# A minibinder against an Atlantibacter OriC-binding protein

The starting design was a 75-residue minibinder that laid two strands, their neighbouring loops and a helix against a largely helical target, the OriC-binding nucleoid-associated protein from Atlantibacter. All structures and mutation effects described here came from computation, not from experiment.

Target sequence: MTVQDYLFKFRKITTLESLEKLFDHLNYSLSDNQEMINMYRAADHRRAEIVSGGRLYDLGQVPKTVWRFVQ

Starting design: SSLADLSPAEAERIKAAIEARMREVLAEHGLSGVEIRVFPYESENGIRFAFLAALPKGSEDLYRILRREAREVAQ

Modelled complex:
């Protein structure tokens, strides 16, 4: 799955608590490094969207100022 | 934290620090033989680190502790 494919899955989720549960499940179940990287990138992006009050950004378009709120 | 231009030596130092902290936490929980993988990836916000620990089934709480600790070391 691509980064965009994982982001599409994560966009069904609107809270950090639920996102982290799905992230943890995927991280346990994935064994391929590239799949893990794609999933991690999408999860980081979705965290940024949720902390921005749910605003949707295209991949690579999250403002730098938002990233300081992402853990 | 910003890791925008990370040298190979800096990446290896951070990777080793994460591995060391994860092994400490695992040892505190009686799991000192668990396999760990830590590797860098390029995120939208610079270089970050991913990890995998071969934890027993039902170890979700320990995994969340490891994730928190790994992220703190990487900052």
């Amino acid at each position: 799955m691509t980064v965009q494919d994982y982001l599409f899955k994560f966009r069904k989720i609107t809270t950090l608590e639920s996102l982290e549960k799905l992230f943890d499940h995927l991280n346990y179940s994935l064994s391929d490094n590239q799949e893990m990287i794609n999933m991690y990138r999408a999860a980081d992006h979705r965290r940024a969207e949720i902390v921005s009050g749910g605003r949707l950004y295209d991949l690579g378009q999250v403002p730098k100022t938002v990233w300081r709120f992402v853990q | 934290s910003s890791l925008a231009d990370l040298s190979p030596a800096e990446a290896e130092r951070i990777k080793a620090a994460i591995e060391a902290r994860m092994r400490e936490v695992l040892a505190e929980h009686g799991l000192s033989g668990v396999e760990i993988r830590v590797f860098p990836y390029e995120s939208e916000n610079g270089i970050r680190f991913a990890f995998l620990a071969a934890l027993p089934k039902g170890s979700e709480d320990l995994y969340r502790i490891l994730r928190r600790e790994a992220r703190e070391v990487a900052q």

The binder's first strand ran along the target helix carrying N33, I37, Y40, R41 and D44, and the following loop reached target H45 and W67. The backbone of the second strand hydrogen-bonded to target N27 and Y40, while the binder's second helix faced target E20, F23, D24 and Y28. Each new design was made by mutating the incumbent, meaning the best binder so far, and was compared with it.

## The first strand and the loops

The first design combined R37E and Y41R, and it was a far poorer predicted binder. Binder R37 had hydrogen-bonded to target N33, while Y41 had rested against target I37, Y40 and R41 and bonded to D44. The mutant could not be placed reliably on the target. Reversing a charge or removing a well-seated ring could each have been responsible.

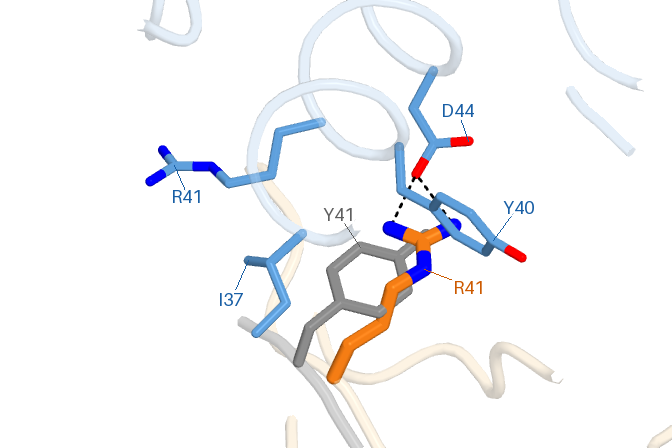
Y41R is shown with target I37, Y40, R41 and D44, with the old side chain in gray, the new one in orange and target residues in blue. These views use one predicted model apiece and draw its polar contacts as dashes; the description keeps to bonds found in a majority of the models.

With S43D and L55F, predicted affinity decreased sharply. Binder S43 had only grazed target D44, and L55 had leaned on target Y28. No trustworthy arrangement of the complex emerged, so repulsion between the aspartates and crowding by the larger ring remained guesses.

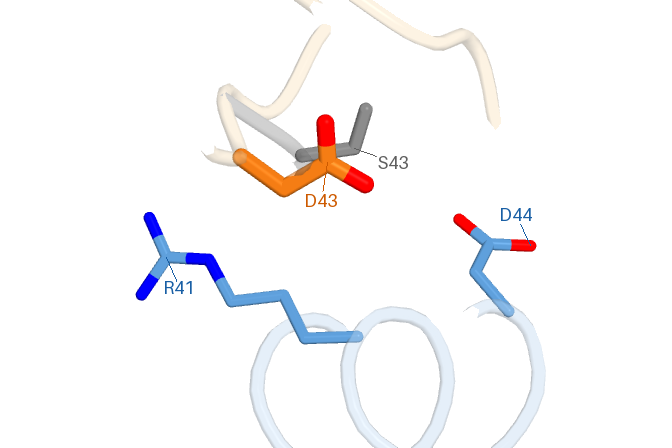
S43D is shown near target R41 and D44, with the variant superimposed on the earlier design's pose.

E44N came out behind in the prediction. Binder E44 had touched target H45, G60 and W67, hydrogen-bonding to H45 and the G60 backbone. Asparagine kept only the W67 contact, probably because it was too short to span the site. New backbone bonds from binder P56 and G58 to target Y28 did not compensate, and the starting design stayed.

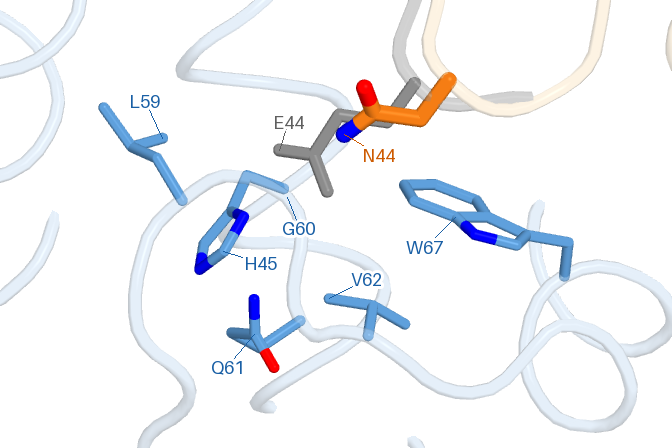
E44N is shown among target H45, G60, W67 and their neighbours.

## Across the two strands

L52K was expected to give a much stronger binder and became the incumbent. The leucine had scarcely reached target N27 and M36. Lysine lay against M36 and hydrogen-bonded to the backbone of target N27, Y28 and L30, where a helix ends. Such helix ends expose carbonyl oxygens that suit a positive amino group, a likely reason for the gain. Elsewhere, binder R71 picked up a salt bridge to target E20.

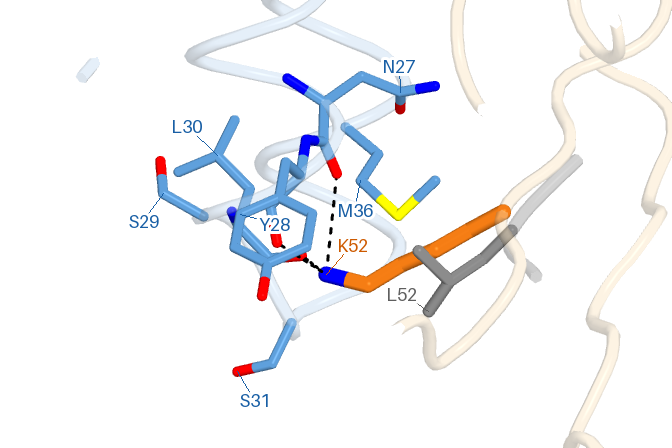
L52K is shown beside target N27, Y28, L30 and M36.

The pair F39M and F51W increased predicted affinity, and both were carried forward. Binder M39 kept the phenylalanine's contacts with target N33 and M36 but lost I37, while W51 made the same backbone bonds to target N27 and Y40 as before. Binder Y63 gained a hydrogen bond to target D24, and binder R67 lost its salt bridge to target E20. These mixed changes did not explain the gain or single out either mutation.

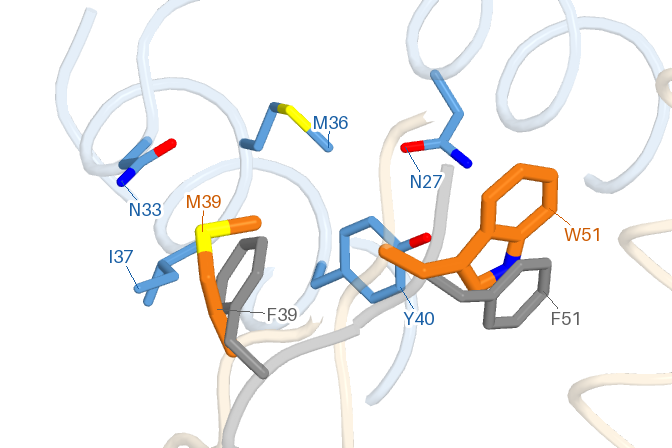
F39M and F51W are shown with target N27, N33, M36, I37 and Y40.

A50V was predicted to be harmless but no help, so it was not kept. Alanine had touched target Y40, and valine also reached M36 and I37. However, binder M39 lost its contact with target M36, suggesting that the added bulk partly redistributed the packing.

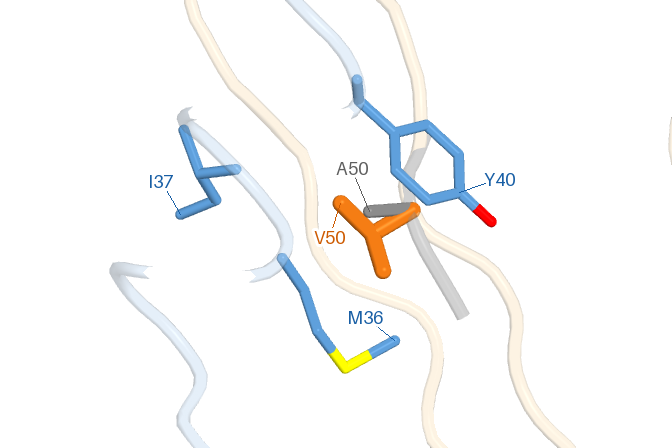
A50V is shown facing target M36, I37 and Y40.

K52R left predicted affinity about where it was, and lysine stayed. Arginine kept the backbone bond to target L30 and the M36 contact, gave up the bonds to N27 and Y28, and touched S31. A positive group near this helix end may have mattered more than the exact bonding pattern.

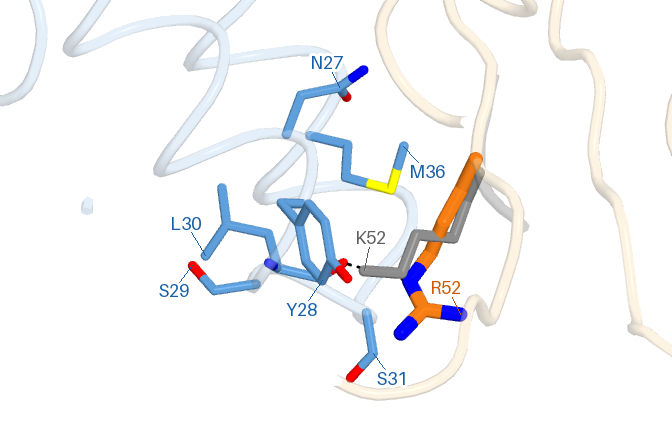
K52R is shown with target N27 through S31 and M36.

## The loops and the adjoining strand positions

E44Y came out level with the incumbent in the prediction and was not adopted. Tyrosine lost the glutamate's hydrogen bonds to target H45 and G60, but spread over R41 and L59 as well as H45, G60 and W67. Broader packing apparently replaced the polar contacts, something the smaller asparagine had not offered.

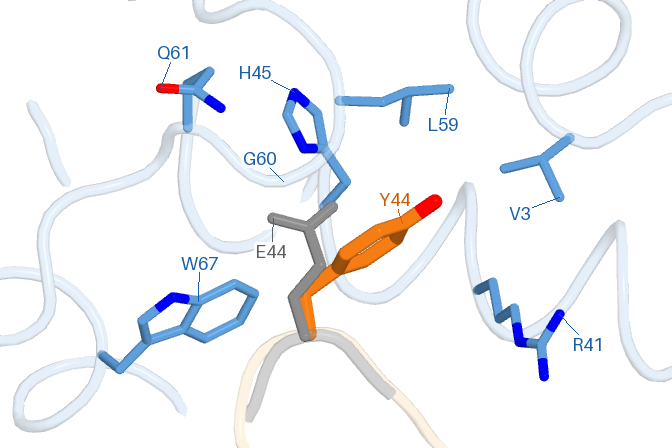
E44Y is shown among target R41, H45, L59, G60 and W67.

Next came S59V, which made no appreciable difference to predicted binding and was dropped. The backbone of binder S59 had hydrogen-bonded to target Y28, whereas valine only brushed that residue. The bond therefore appeared dispensable.

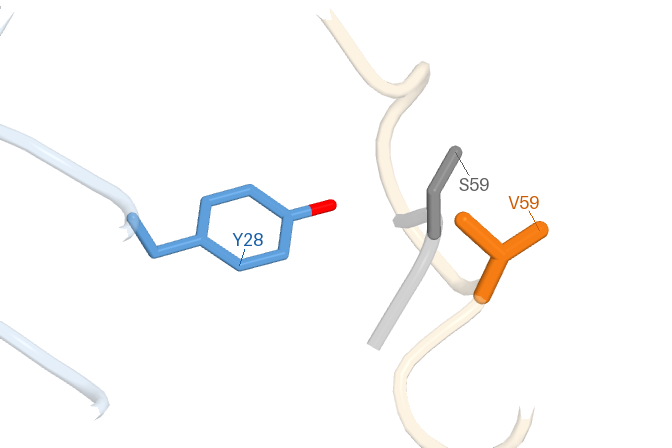
S59V is shown next to target Y28.

Combining R48Y with S59V also gave a comparable predicted binder, leaving the incumbent in place. Binder R48 had formed a salt bridge with target D44 and a hydrogen bond to the Q71 backbone. Tyrosine simply rested against D44, and V59 made no lasting contact. Binder S43 gained a hydrogen bond to D44, which may have offset the lost charge pair.

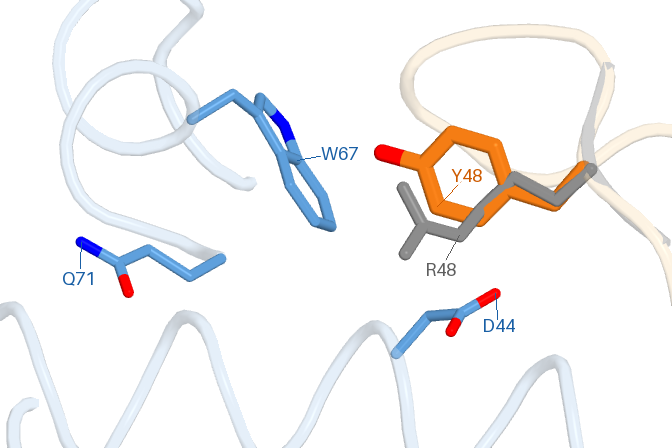
R48Y is shown with target D44, W67 and Q71.

The charge reversal E42K was predicted to be neutral and was not retained. Both residues hydrogen-bonded to target R41 through the binder's backbone, which probably explained why the side chain's charge mattered so little.

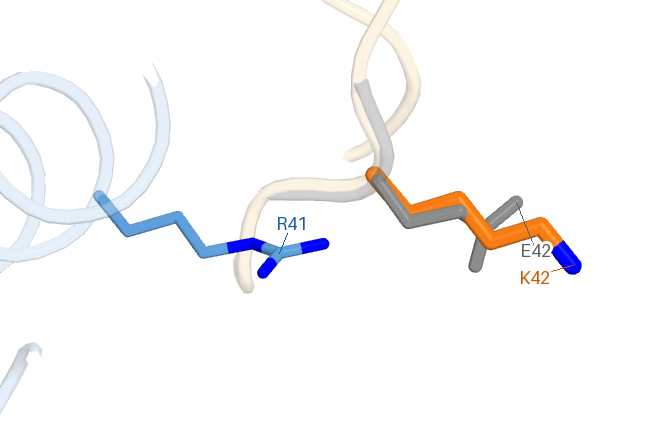
E42K is shown alongside target R41.

## Around the target's N27 to N33 segment

R37Y was predicted to be harmful. Binder R37 had hydrogen-bonded to target N33 and the S31 backbone, while tyrosine found no stable partner. Binder K52 also lost its bond to target N27. A long, positive hydrogen-bond donor seemed to suit this spot, consistent with the earlier design containing R37E, although that one had also changed Y41.

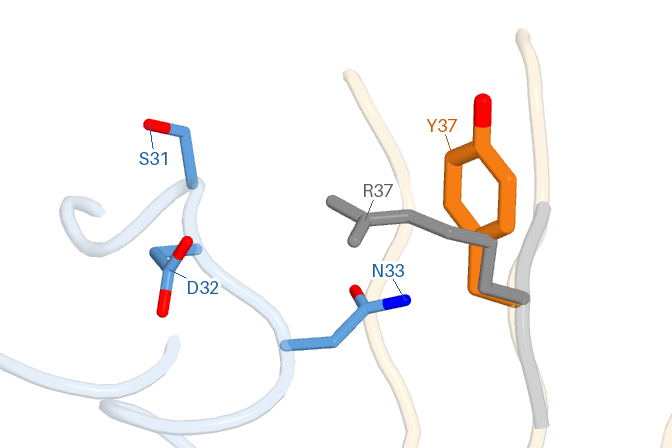
R37Y is shown near target S31, D32 and N33.

The K52W design was expected to be a weaker binder. Tryptophan still touched target M36 and bonded to the N27 backbone, but lost the lysine's bonds to Y28 and L30. Since arginine had shed bonds without a penalty, the missing charge or the rigid bulk of the ring was the likelier cause.

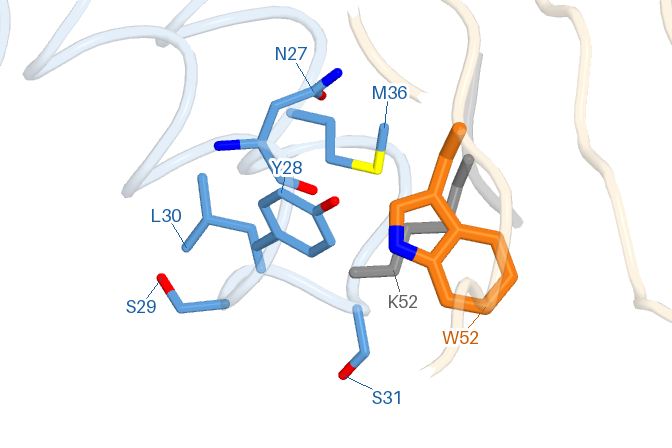
K52W is shown beside target N27, Y28, L30 and M36.

Y63Q, in the binder's second helix, came out ahead in the prediction and became the incumbent. Tyrosine had contacted target D24, N27 and Y28, with hydrogen bonds to D24 and N27, whereas glutamine merely lay against D24. Meanwhile, binder R67 regained its salt bridge to target E20 and packed against E20 and F23. The smaller residue may have let the helix settle more favorably, even though binder P56 and S59 lost their backbone bonds to target Y28.

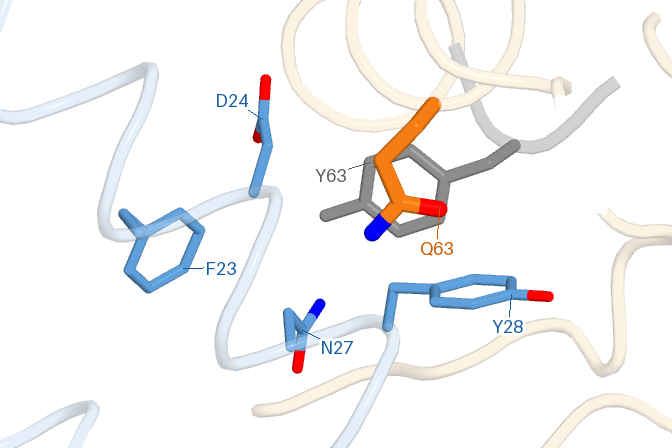
Y63Q is shown with target F23, D24, N27 and Y28.

## Strand backbones and the interface rim

Predicted affinity decreased with F49P. Neither residue made more than glancing contact with target Y40, though binder M39 lost its contact with target M36. Proline lacks an amide hydrogen and restricts the backbone, so it may have distorted the second strand. Losing the phenylalanine could also have loosened the binder's own fold.

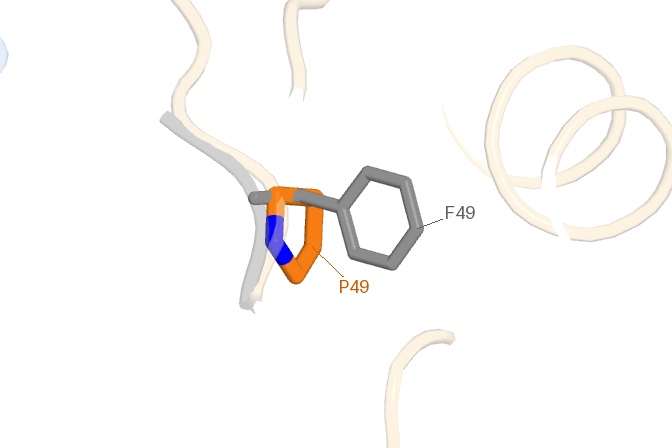
F49P is shown with no target residue close enough to be drawn.

E44Y together with Q75T was predicted to be harmless, with no gain, and neither was kept. Tyrosine again exchanged hydrogen bonds for wider packing around target H45, G60 and W67. At the binder's C terminus, threonine lost what had been only a marginal contact with target Q71.

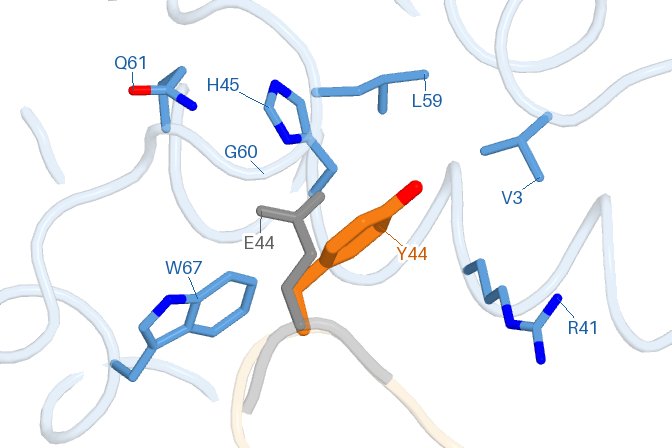
E44Y is shown surrounded by target R41, H45, L59, G60 and W67.

L55V tied with the incumbent in the prediction, so leucine stayed. By now binder L55 only skimmed target Y28, while valine packed against it and added a backbone hydrogen bond. Binder Q63 also shifted from target D24 to Y28. Extra contact with that tyrosine brought no evident benefit.

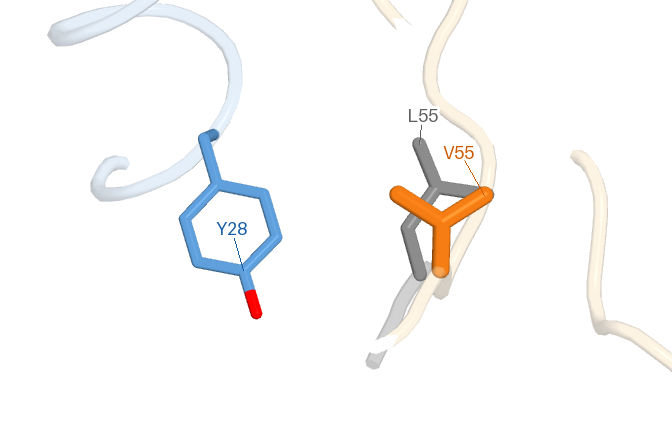
L55V is shown beside target Y28.

The design with W51F and L55P was a poorer predicted binder. Binder position 51 kept its backbone bonds to target N27 and Y40, and position 55 stayed at the fringe of Y28, although binder Q63 lost its contact with target D24. The contacts offered little explanation, and the smaller ring, the proline or both could have been at fault.

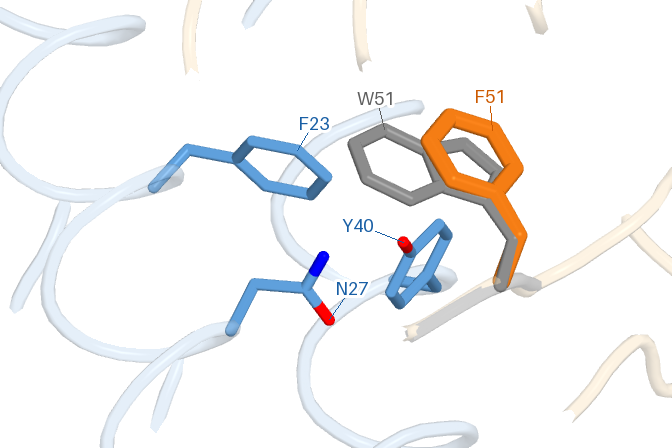
W51F is shown with target F23, N27 and Y40.

E42F left predicted affinity essentially unchanged and was not adopted. The backbone bond to target R41 persisted, as it had with lysine, again suggesting that this side chain contributed little.

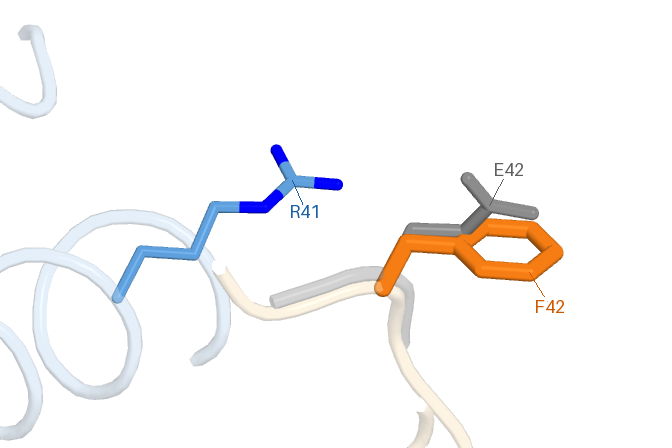
E42F is shown next to target R41.

## The whole interface

The best design overall carried F39M, F51W, L52K and Y63Q. It was a far better predicted binder than the start, and its interface was modelled with confidence.

Final design: SSLADLSPAEAERIKAAIEARMREVLAEHGLSGVEIRVMPYESENGIRFAWKAALPKGSEDLQRILRREAREVAQ

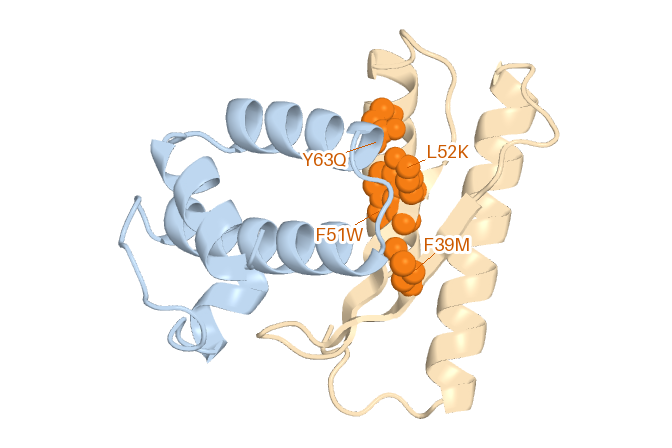
The final complex is shown with the target in pale blue, the binder in pale orange and the side chains that differ from the start as orange spheres.

The predictions most clearly favored a flexible, positive side chain at binder position 52, lysine or arginine, directed at the target backbone around N27 to L30. They also favored arginine at 37, facing target S31 and N33, and either glutamate or tyrosine at 44, spanning target H45, G60 and W67. Glutamine was preferred to tyrosine at 63, with nearby R67 pairing with target E20 and D24. Binder M39 and W51 were favored as a pair. Binder Y41 sat centrally against target I37, Y40 and R41, but was never mutated alone.

Binder position 42 accepted acidic, basic and aromatic residues, and extra packing from valine at 50 or 55 earned nothing. The predictions argued against proline at 49, asparagine at 44, tyrosine at 37, and leucine or tryptophan at 52. They also disfavored W51F with L55P and, much more strongly, R37E with Y41R and S43D with L55F.